Student: The target is ferritin from a Marinimicrobia bacterium: MKSKKVIEKLNDQISLEQIASQAYLGMAMWSEQNSFEGAANFFYAQSDEERSHMLKIVRYINSIGAEAIISSVDGASTNYSSLDALVSQGLENEKRVTAAIHELSTVALAEGDYQSFNFLQWFIVEQAEEEQKFQTIIDKFELLGTDGRALYSVDKFMGRMSTSETEEEISS

The starting minibinder is: SAEADYLESVLQNALALFEKIFRKWEASGGKSEVLRRILVALARFYISLYSEHARKSSGELKDISTKFAQIHKDYYALL

Modelled complex:
């Protein structure tokens, strides 16, 4: 059964994923401009991943015979103070997306839309992994501090996170 | 009822996903902090979700009640 309320919230989620993709692109551009090559690669990959999450929802809405809607979104911010501030903002963004996915799943179940509830469980797990990804980077900053040596080390770590994903895709 | 049976099946599928990840954590000897943090987040969500729906059900979800107890036990093992 297709709930009008659930379809509206699925379309709201498209916008949230699109906003996240745009925000990570802005963070990637800032990182590159500030000579954080590892972080830049990480945030470019993160931007692509959020776009894939958006498209996954679009395809689902189409598959159930509903109308997917692409809304306008504001441009990405370019005003960032530091790499550790970027990563903290990234975690906060992921927490907002997680809360929205949890709310959407709760509404789907309450409306008896079990197909949409099942679809959303992939996102429940994905968001836990996304938050953990950012928390791992934050743990590095907590261990090392935020001086120039720490920034260099964390930048290289973030680049390795991105490179590992690329090598895994090539080898599979 | 048929509606209660379908709801129970849907909740069991969600809990099976949690249990699959929990078995991976156990296979690490309980040492993966990454998996532990993921499982804690999932457990909190699913326990809250199930508790809300258990209040609305008049005992028709007896099978899922056993699965809820297992998730609750698994959650304590993560702490």
């Amino acid at each position: 059964m297709k709930s009008k309320k659930v379809i509206e919230k699925l379309n709201d989620q498209i916008s949230l994923e699109q906003i996240a993709s745009q925000a990570y692109l802005g963070m990637a551009m800032w990182s590159e401009q500030n000579s954080f090559e590892g972080a830049a690669n990480f945030f470019y990959a993160q931007s692509d991943e959020e776009r894939s999450h958006m498209l996954k929802i679009v395809r689902y809405i189409n598959s159930i015979g509903a109308e997917a809607i692409i809304s306008s979104v504001d441009g990405a911010s370019t005003n960032y103070s530091s790499l550790d501030a970027l990563v903290s903002q990234g975690l906060e963004n992921e927490k907002r997306v997680t809360a929205a996915i949890h709310e959407l799943s709760t509404v789907a179940l309450a409306e008896g839309d079990y197909q949409s509830f099942n679809f959303l469980q992939w996102f429940i797990v994905e968001q836990a992994e996304e938050e953990q990804k950012f928390q791992t980077i934050i743990d590095k900053f907590e261990l090392l501090g935020t001086d120039g040596r720490a920034l260099y080390s964390v930048d290289k770590f973030m680049g390795r996170m991105s490179t590992s994903e690329t090598e895994e895709e090539i080898s599979s | 009822s048929a509606e209660a049976d379908y709801l129970e099946s849907v909740l069991q599928n969600a809990l099976a996903l949690f249990e699959k990840i929990f078995r991976k954590w156990e296979a690490s000897g309980g040492k993966s902090e990454v998996l532990r943090r993921i499982l804690v987040a999932l457990a909190r969500f699913y326990i809250s979700l199930y508790s809300e729906h258990a209040r609305k059900s008049s005992g028709e979800l007896k099978d899922i009640s056993t699965k809820f107890a297992q998730i609750h036990k698994d959650y304590y093992a993560l702490l």

Where do they meet?

Tutor: On a helical face of ferritin, between His102 and Asp139. The binder's first two helices cover the target's Leu109, Tyr114, Phe117, Ile124 and Val125. All structures and binding changes here come from computation, not measurement.

Student: The first mutant has isoleucine in place of the binder's Leu7, which touches target Leu109 and Tyr114, and alanine in place of Arg37, which touches Gln132 and forms a salt bridge with Asp139. Is it a weaker or stronger partner?

Tutor: Weaker, the prediction suggests. The pose changes, Ile7 keeps only Tyr114, and Ala37 has no stable contact. Lost packing or lost charge pairing could explain it.

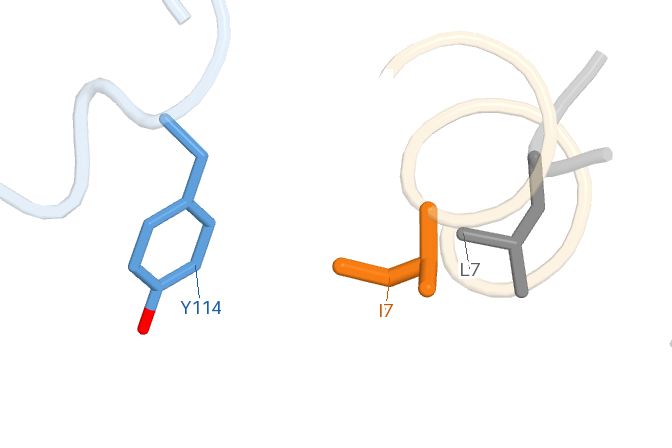
Isoleucine in place of Leu7 near Tyr114, with the old binder overlaid on the new pose; old side chains are gray, new ones orange and target residues blue. Dashes in these pictures mark polar contacts in a single prediction; the text follows the consensus of the predictions, so the two can differ.

Student: Take tryptophan in place of that same Arg37, with arginine in place of His53, which touches target Leu109. Does this favour or disfavour binding?

Tutor: It strongly disfavours predicted binding, and no reliable pose emerges. Tryptophan cannot form the salt bridge, and arginine may suit a leucine neighbour poorly.

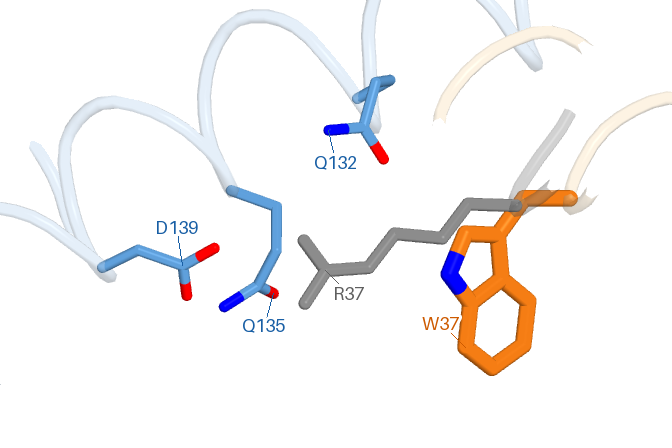
Tryptophan in place of Arg37, overlaid on the earlier pose near Gln132, Gln135 and Asp139.

Student: Valine in place of Leu11, which contacts target Leu109 and Phe117, and histidine in place of Glu52, which has no stable contact: better, worse or the same?

Tutor: Predicted to be far worse, with the pose uncertain. Valine may be too short for that hydrophobic patch, though His52 could contribute.

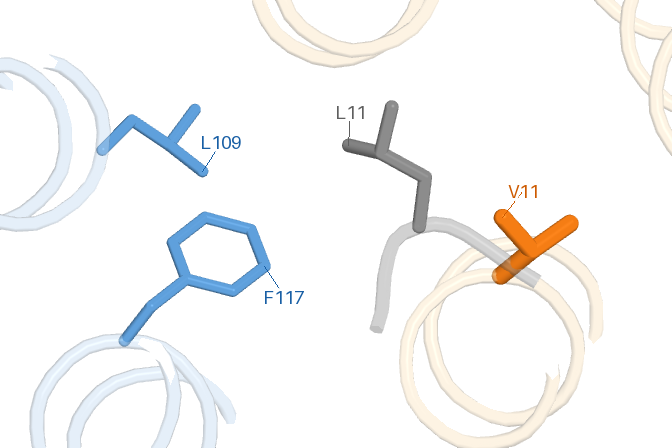
Valine in place of Leu11, with Leu109 and Phe117.

Student: Glu3 and Tyr6 both touch target Tyr114, Glu3 with a hydrogen bond. Do tyrosine in place of Glu3 and valine in place of Tyr6 make a weaker or stronger partner?

Tutor: Much weaker, by prediction, with no dependable placement. The pair may disturb the fit around Tyr114, and valine is also less suited to helices.

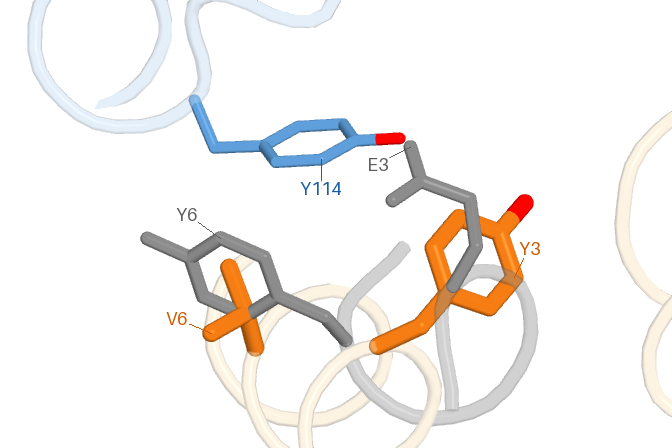
Tyrosine in place of Glu3 and valine in place of Tyr6, with Tyr114.

Student: What about glutamate in place of that Tyr6, and aspartate in place of Ser32, a loop residue without stable target contact? Is binding favoured or disfavoured?

Tutor: Strongly favoured in the model, so this becomes the current lead. Glu6 still touches Tyr114, and Asp32 stays uninvolved. The ring seems dispensable, but the contacts don't explain the gain.

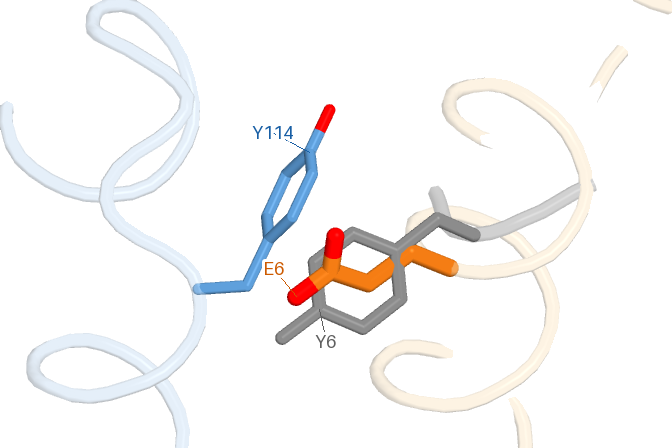
Glutamate in place of Tyr6, with Tyr114.

Student: Next comes histidine in place of Ala14, which grazes target Phe117 and Gln121, and isoleucine in place of Phe45, which meets His102 and Ile124. Better, worse or the same as the current lead?

Tutor: Far worse, computationally, and the pose is unresolved. Histidine might crowd the interface, or isoleucine might poorly fill the ring's space.

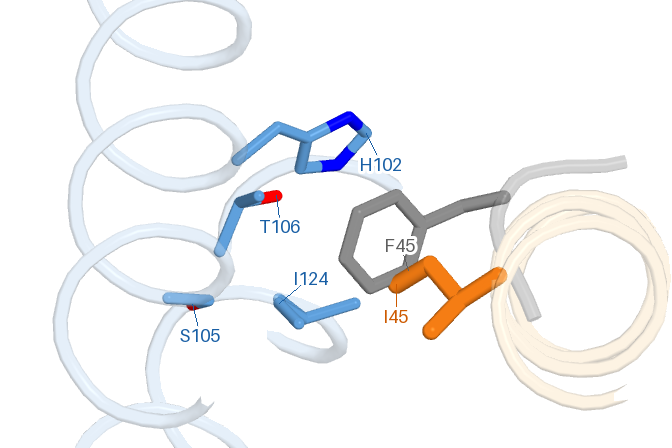
Isoleucine in place of Phe45, with His102, Ser105, Thr106 and Ile124.

Student: Val10 sits against target Tyr114, Phe117 and Asn118, and Arg37 still meets Gln132 and Asp139. With alanine in place of Val10 and methionine in place of Arg37, is the partner weaker or stronger?

Tutor: Much weaker, the model suggests, with no trustworthy pose. Alanine offers less packing surface and methionine no charge; either could matter.

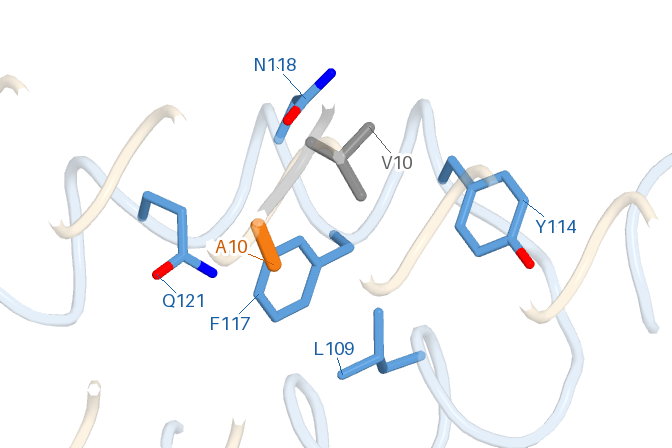
Alanine in place of Val10, overlaid on the earlier pose near Tyr114, Phe117 and Asn118.

Student: Do proline in place of Ser48 and phenylalanine in place of Tyr50 favour or disfavour binding? Both lie in helix 2, without stable target contacts.

Tutor: They favour predicted binding and join the current lead. Neither makes stable contact, but the pose shifts. Binder Val34 gains Glu129, Arg37 gains Ala128 and swaps Asp139 for Glu131, and Leu17 and Ile21 lose their packing against Val125. Proline can bend helices, so the effect may be indirect.

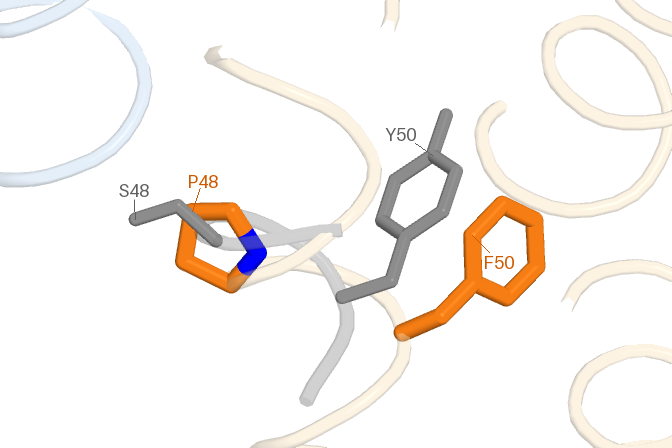
Phenylalanine in place of Tyr50 and proline in place of Ser48, with the old binder overlaid on the new pose and no target residue close enough to draw.

Student: Consider methionine in place of Leu17, which now only brushes target Gln121 and Val125, and glutamine in place of Glu19, which lacks stable contact. Better, worse or the same?

Tutor: About the same by prediction, so the current lead stays. Met17 rests on Gln121 and Gln19 remains uninvolved, suggesting tolerant positions.

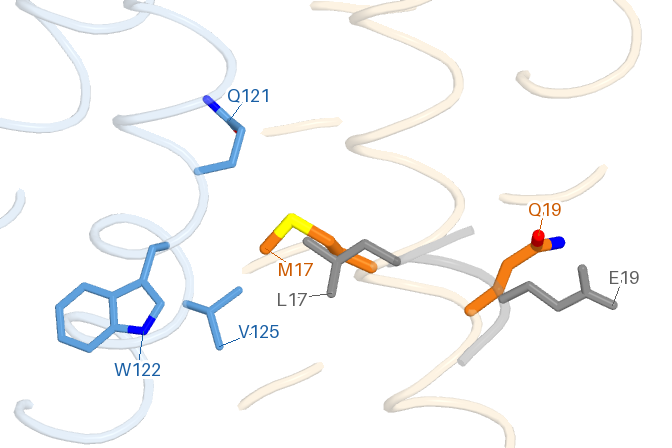
Methionine in place of Leu17 and glutamine in place of Glu19, with Gln121, Trp122 and Val125.

Student: Glu33 touches target Gln132, while Ile38 touches Val125, Ala128 and Glu129. Do alanine in place of Glu33 and leucine in place of Ile38 give a weaker or stronger partner?

Tutor: Weaker, it appears from the model. Ala33 loses contact and Leu38 keeps only Ala128. Isoleucine's branching may fit better, though the shortened residue 33 could also be responsible.

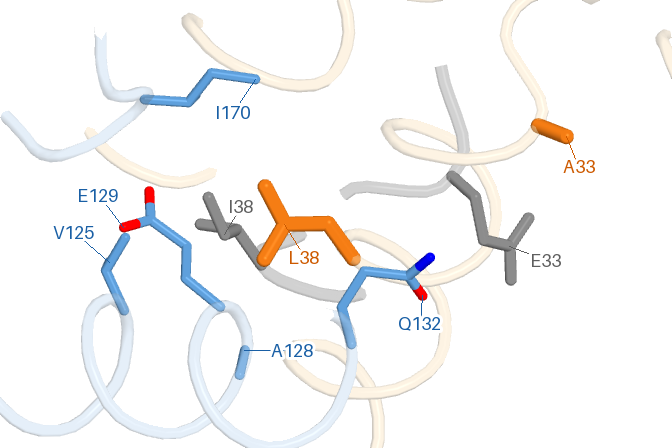
Leucine in place of Ile38 and alanine in place of Glu33, with Val125, Ala128, Glu129 and Gln132.

Student: Val34 contacts target Glu129 and Gln132; Phe45 contacts His102, Ser105, Phe117 and Ile124. Is binding favoured or disfavoured by tryptophan in place of Val34 and methionine in place of Phe45?

Tutor: Heavily disfavoured in the prediction, which finds no convincing pose. Tryptophan may be too bulky, or position 45 may need its flat ring.

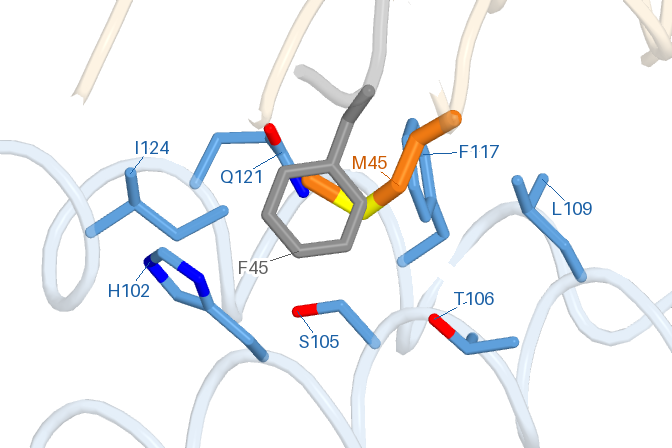
Methionine in place of Phe45, with His102, Ser105, Phe117 and Ile124.

Student: Now phenylalanine in place of His72 and lysine in place of Leu78, helix 3 residues without stable target contact. Better, worse or the same?

Tutor: Predicted to be far better, making this the current lead. Neither makes stable contact, yet the pose shifts. Binder Glu3 regains its hydrogen bond and packing with Tyr114, and Leu11 meets Phe117, while Val34 loses Glu129 and Gln132, and Arg37 loses Ala128. Altered packing within the binder might be the cause.

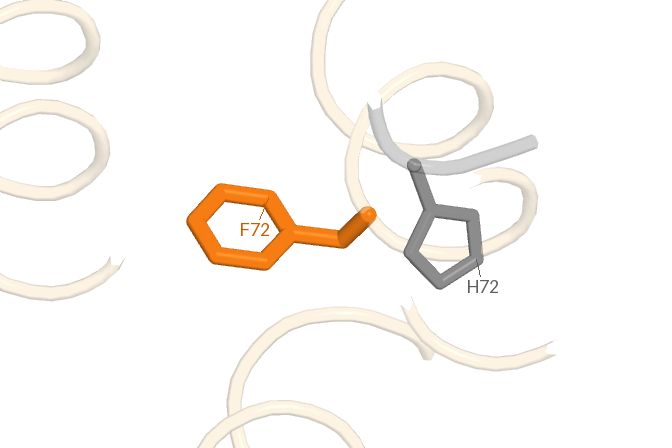
Phenylalanine in place of His72, with no target residue close enough to draw.

Student: Leu49 lies against target Thr106, Leu109 and Phe117, and Leu61 grazes Tyr114. Weaker or stronger with histidine in place of Leu49 and tryptophan in place of Leu61?

Tutor: Weaker, as modelled. His49 hydrogen-bonds to Thr106 but loses Leu109 and Phe117. Trp61 hydrogen-bonds to Tyr114, while Glu3 loses its hold there. The new bonds seemingly cannot repay those losses.

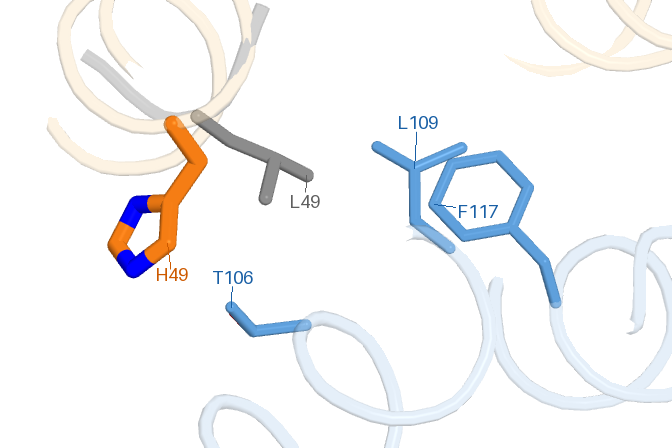
Histidine in place of Leu49, with Thr106, Leu109 and Phe117.

Student: Take aspartate in place of Glu3, which hydrogen-bonds to Tyr114, and glutamate in place of the lightly touching Leu61. Does that favour or disfavour binding?

Tutor: It is predicted to do neither. Both only skim Tyr114, so Glu3's hydrogen bond seems dispensable.

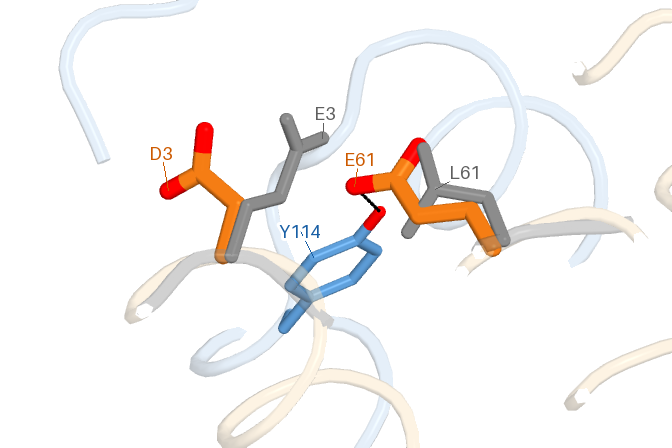
Aspartate in place of Glu3 and glutamate in place of Leu61, with Tyr114.

Student: Is lysine in place of Glu6, which touches target Tyr114, with tyrosine in place of Leu11, which touches Phe117, better, worse or the same?

Tutor: Much the same, by prediction. Lys6 keeps Tyr114, suggesting that negative charge is unnecessary there. Tyr11 reaches Leu109 as well as Phe117, but binder Phe50 loses Leu109, perhaps cancelling any benefit.

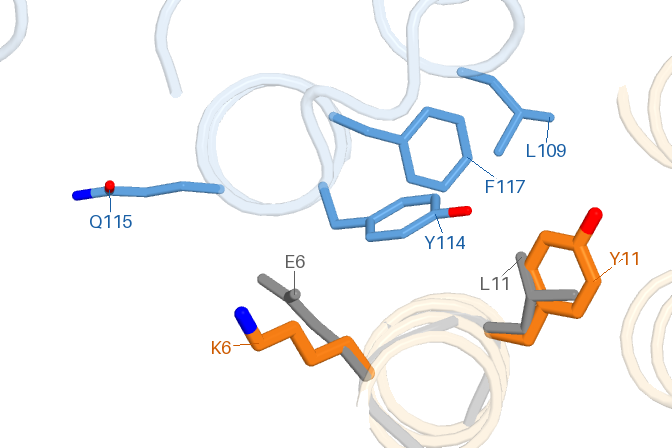
Tyrosine in place of Leu11 and lysine in place of Glu6, with Leu109, Tyr114 and Phe117.

Student: Leu17 now meets target Gln121 and Val125, and His53 meets Leu109. Do arginine in place of Leu17 and phenylalanine in place of His53 make a weaker or stronger partner?

Tutor: Apparently neither, in the model. Arg17 adds Trp122 and Phe53 adds Ala110, but these contacts may be too peripheral to matter.

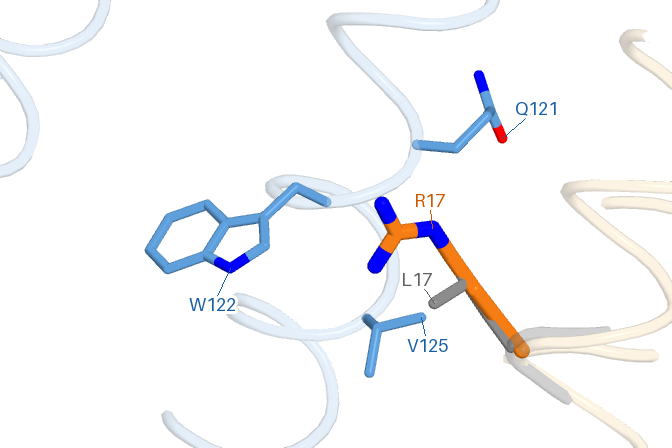
Arginine in place of Leu17, with Gln121, Trp122 and Val125.

Student: Which design comes out best?

Tutor: The current lead, carrying Glu6, Asp32, Pro48, Phe50, Phe72 and Lys78, is predicted to bind far better than the start, with a confidently modelled interface: SAEADELESVLQNALALFEKIFRKWEASGGKDEVLRRILVALARFYIPLFSEHARKSSGELKDISTKFAQIFKDYYAKL

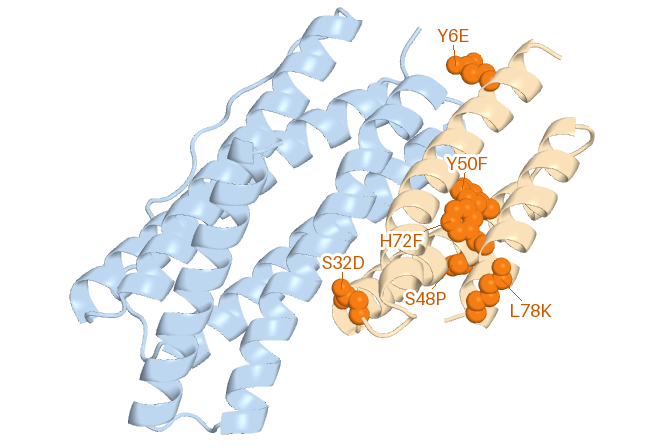
The final complex, with the target pale blue, the binder pale orange and side chains differing from the start as orange spheres.

Student: So what does this target want?

Tutor: The predictions favour hydrophobic cover for its Leu109, Tyr114 and Phe117, supplied by binder Leu7, Val10, Leu11, Leu49 and Phe50. Further along, they favour aromatic Phe45 against His102 and Ile124, aliphatic Ile38 and Leu42 around Ala128, and positive Arg37 near Asp139. Binder Asn13 and Tyr46 add hydrogen bonds to Asn118 and Gln121. Positions 6 and 17 accept varied long side chains, and residues outside the interface may help set the pose.

They argue against shrinking Val10 or Leu11, making Leu49 polar, losing Phe45's ring or Arg37's charge, and adding bulk at 14 or 34. Every mutant pairs two replacements, however, so these individual preferences remain inferences.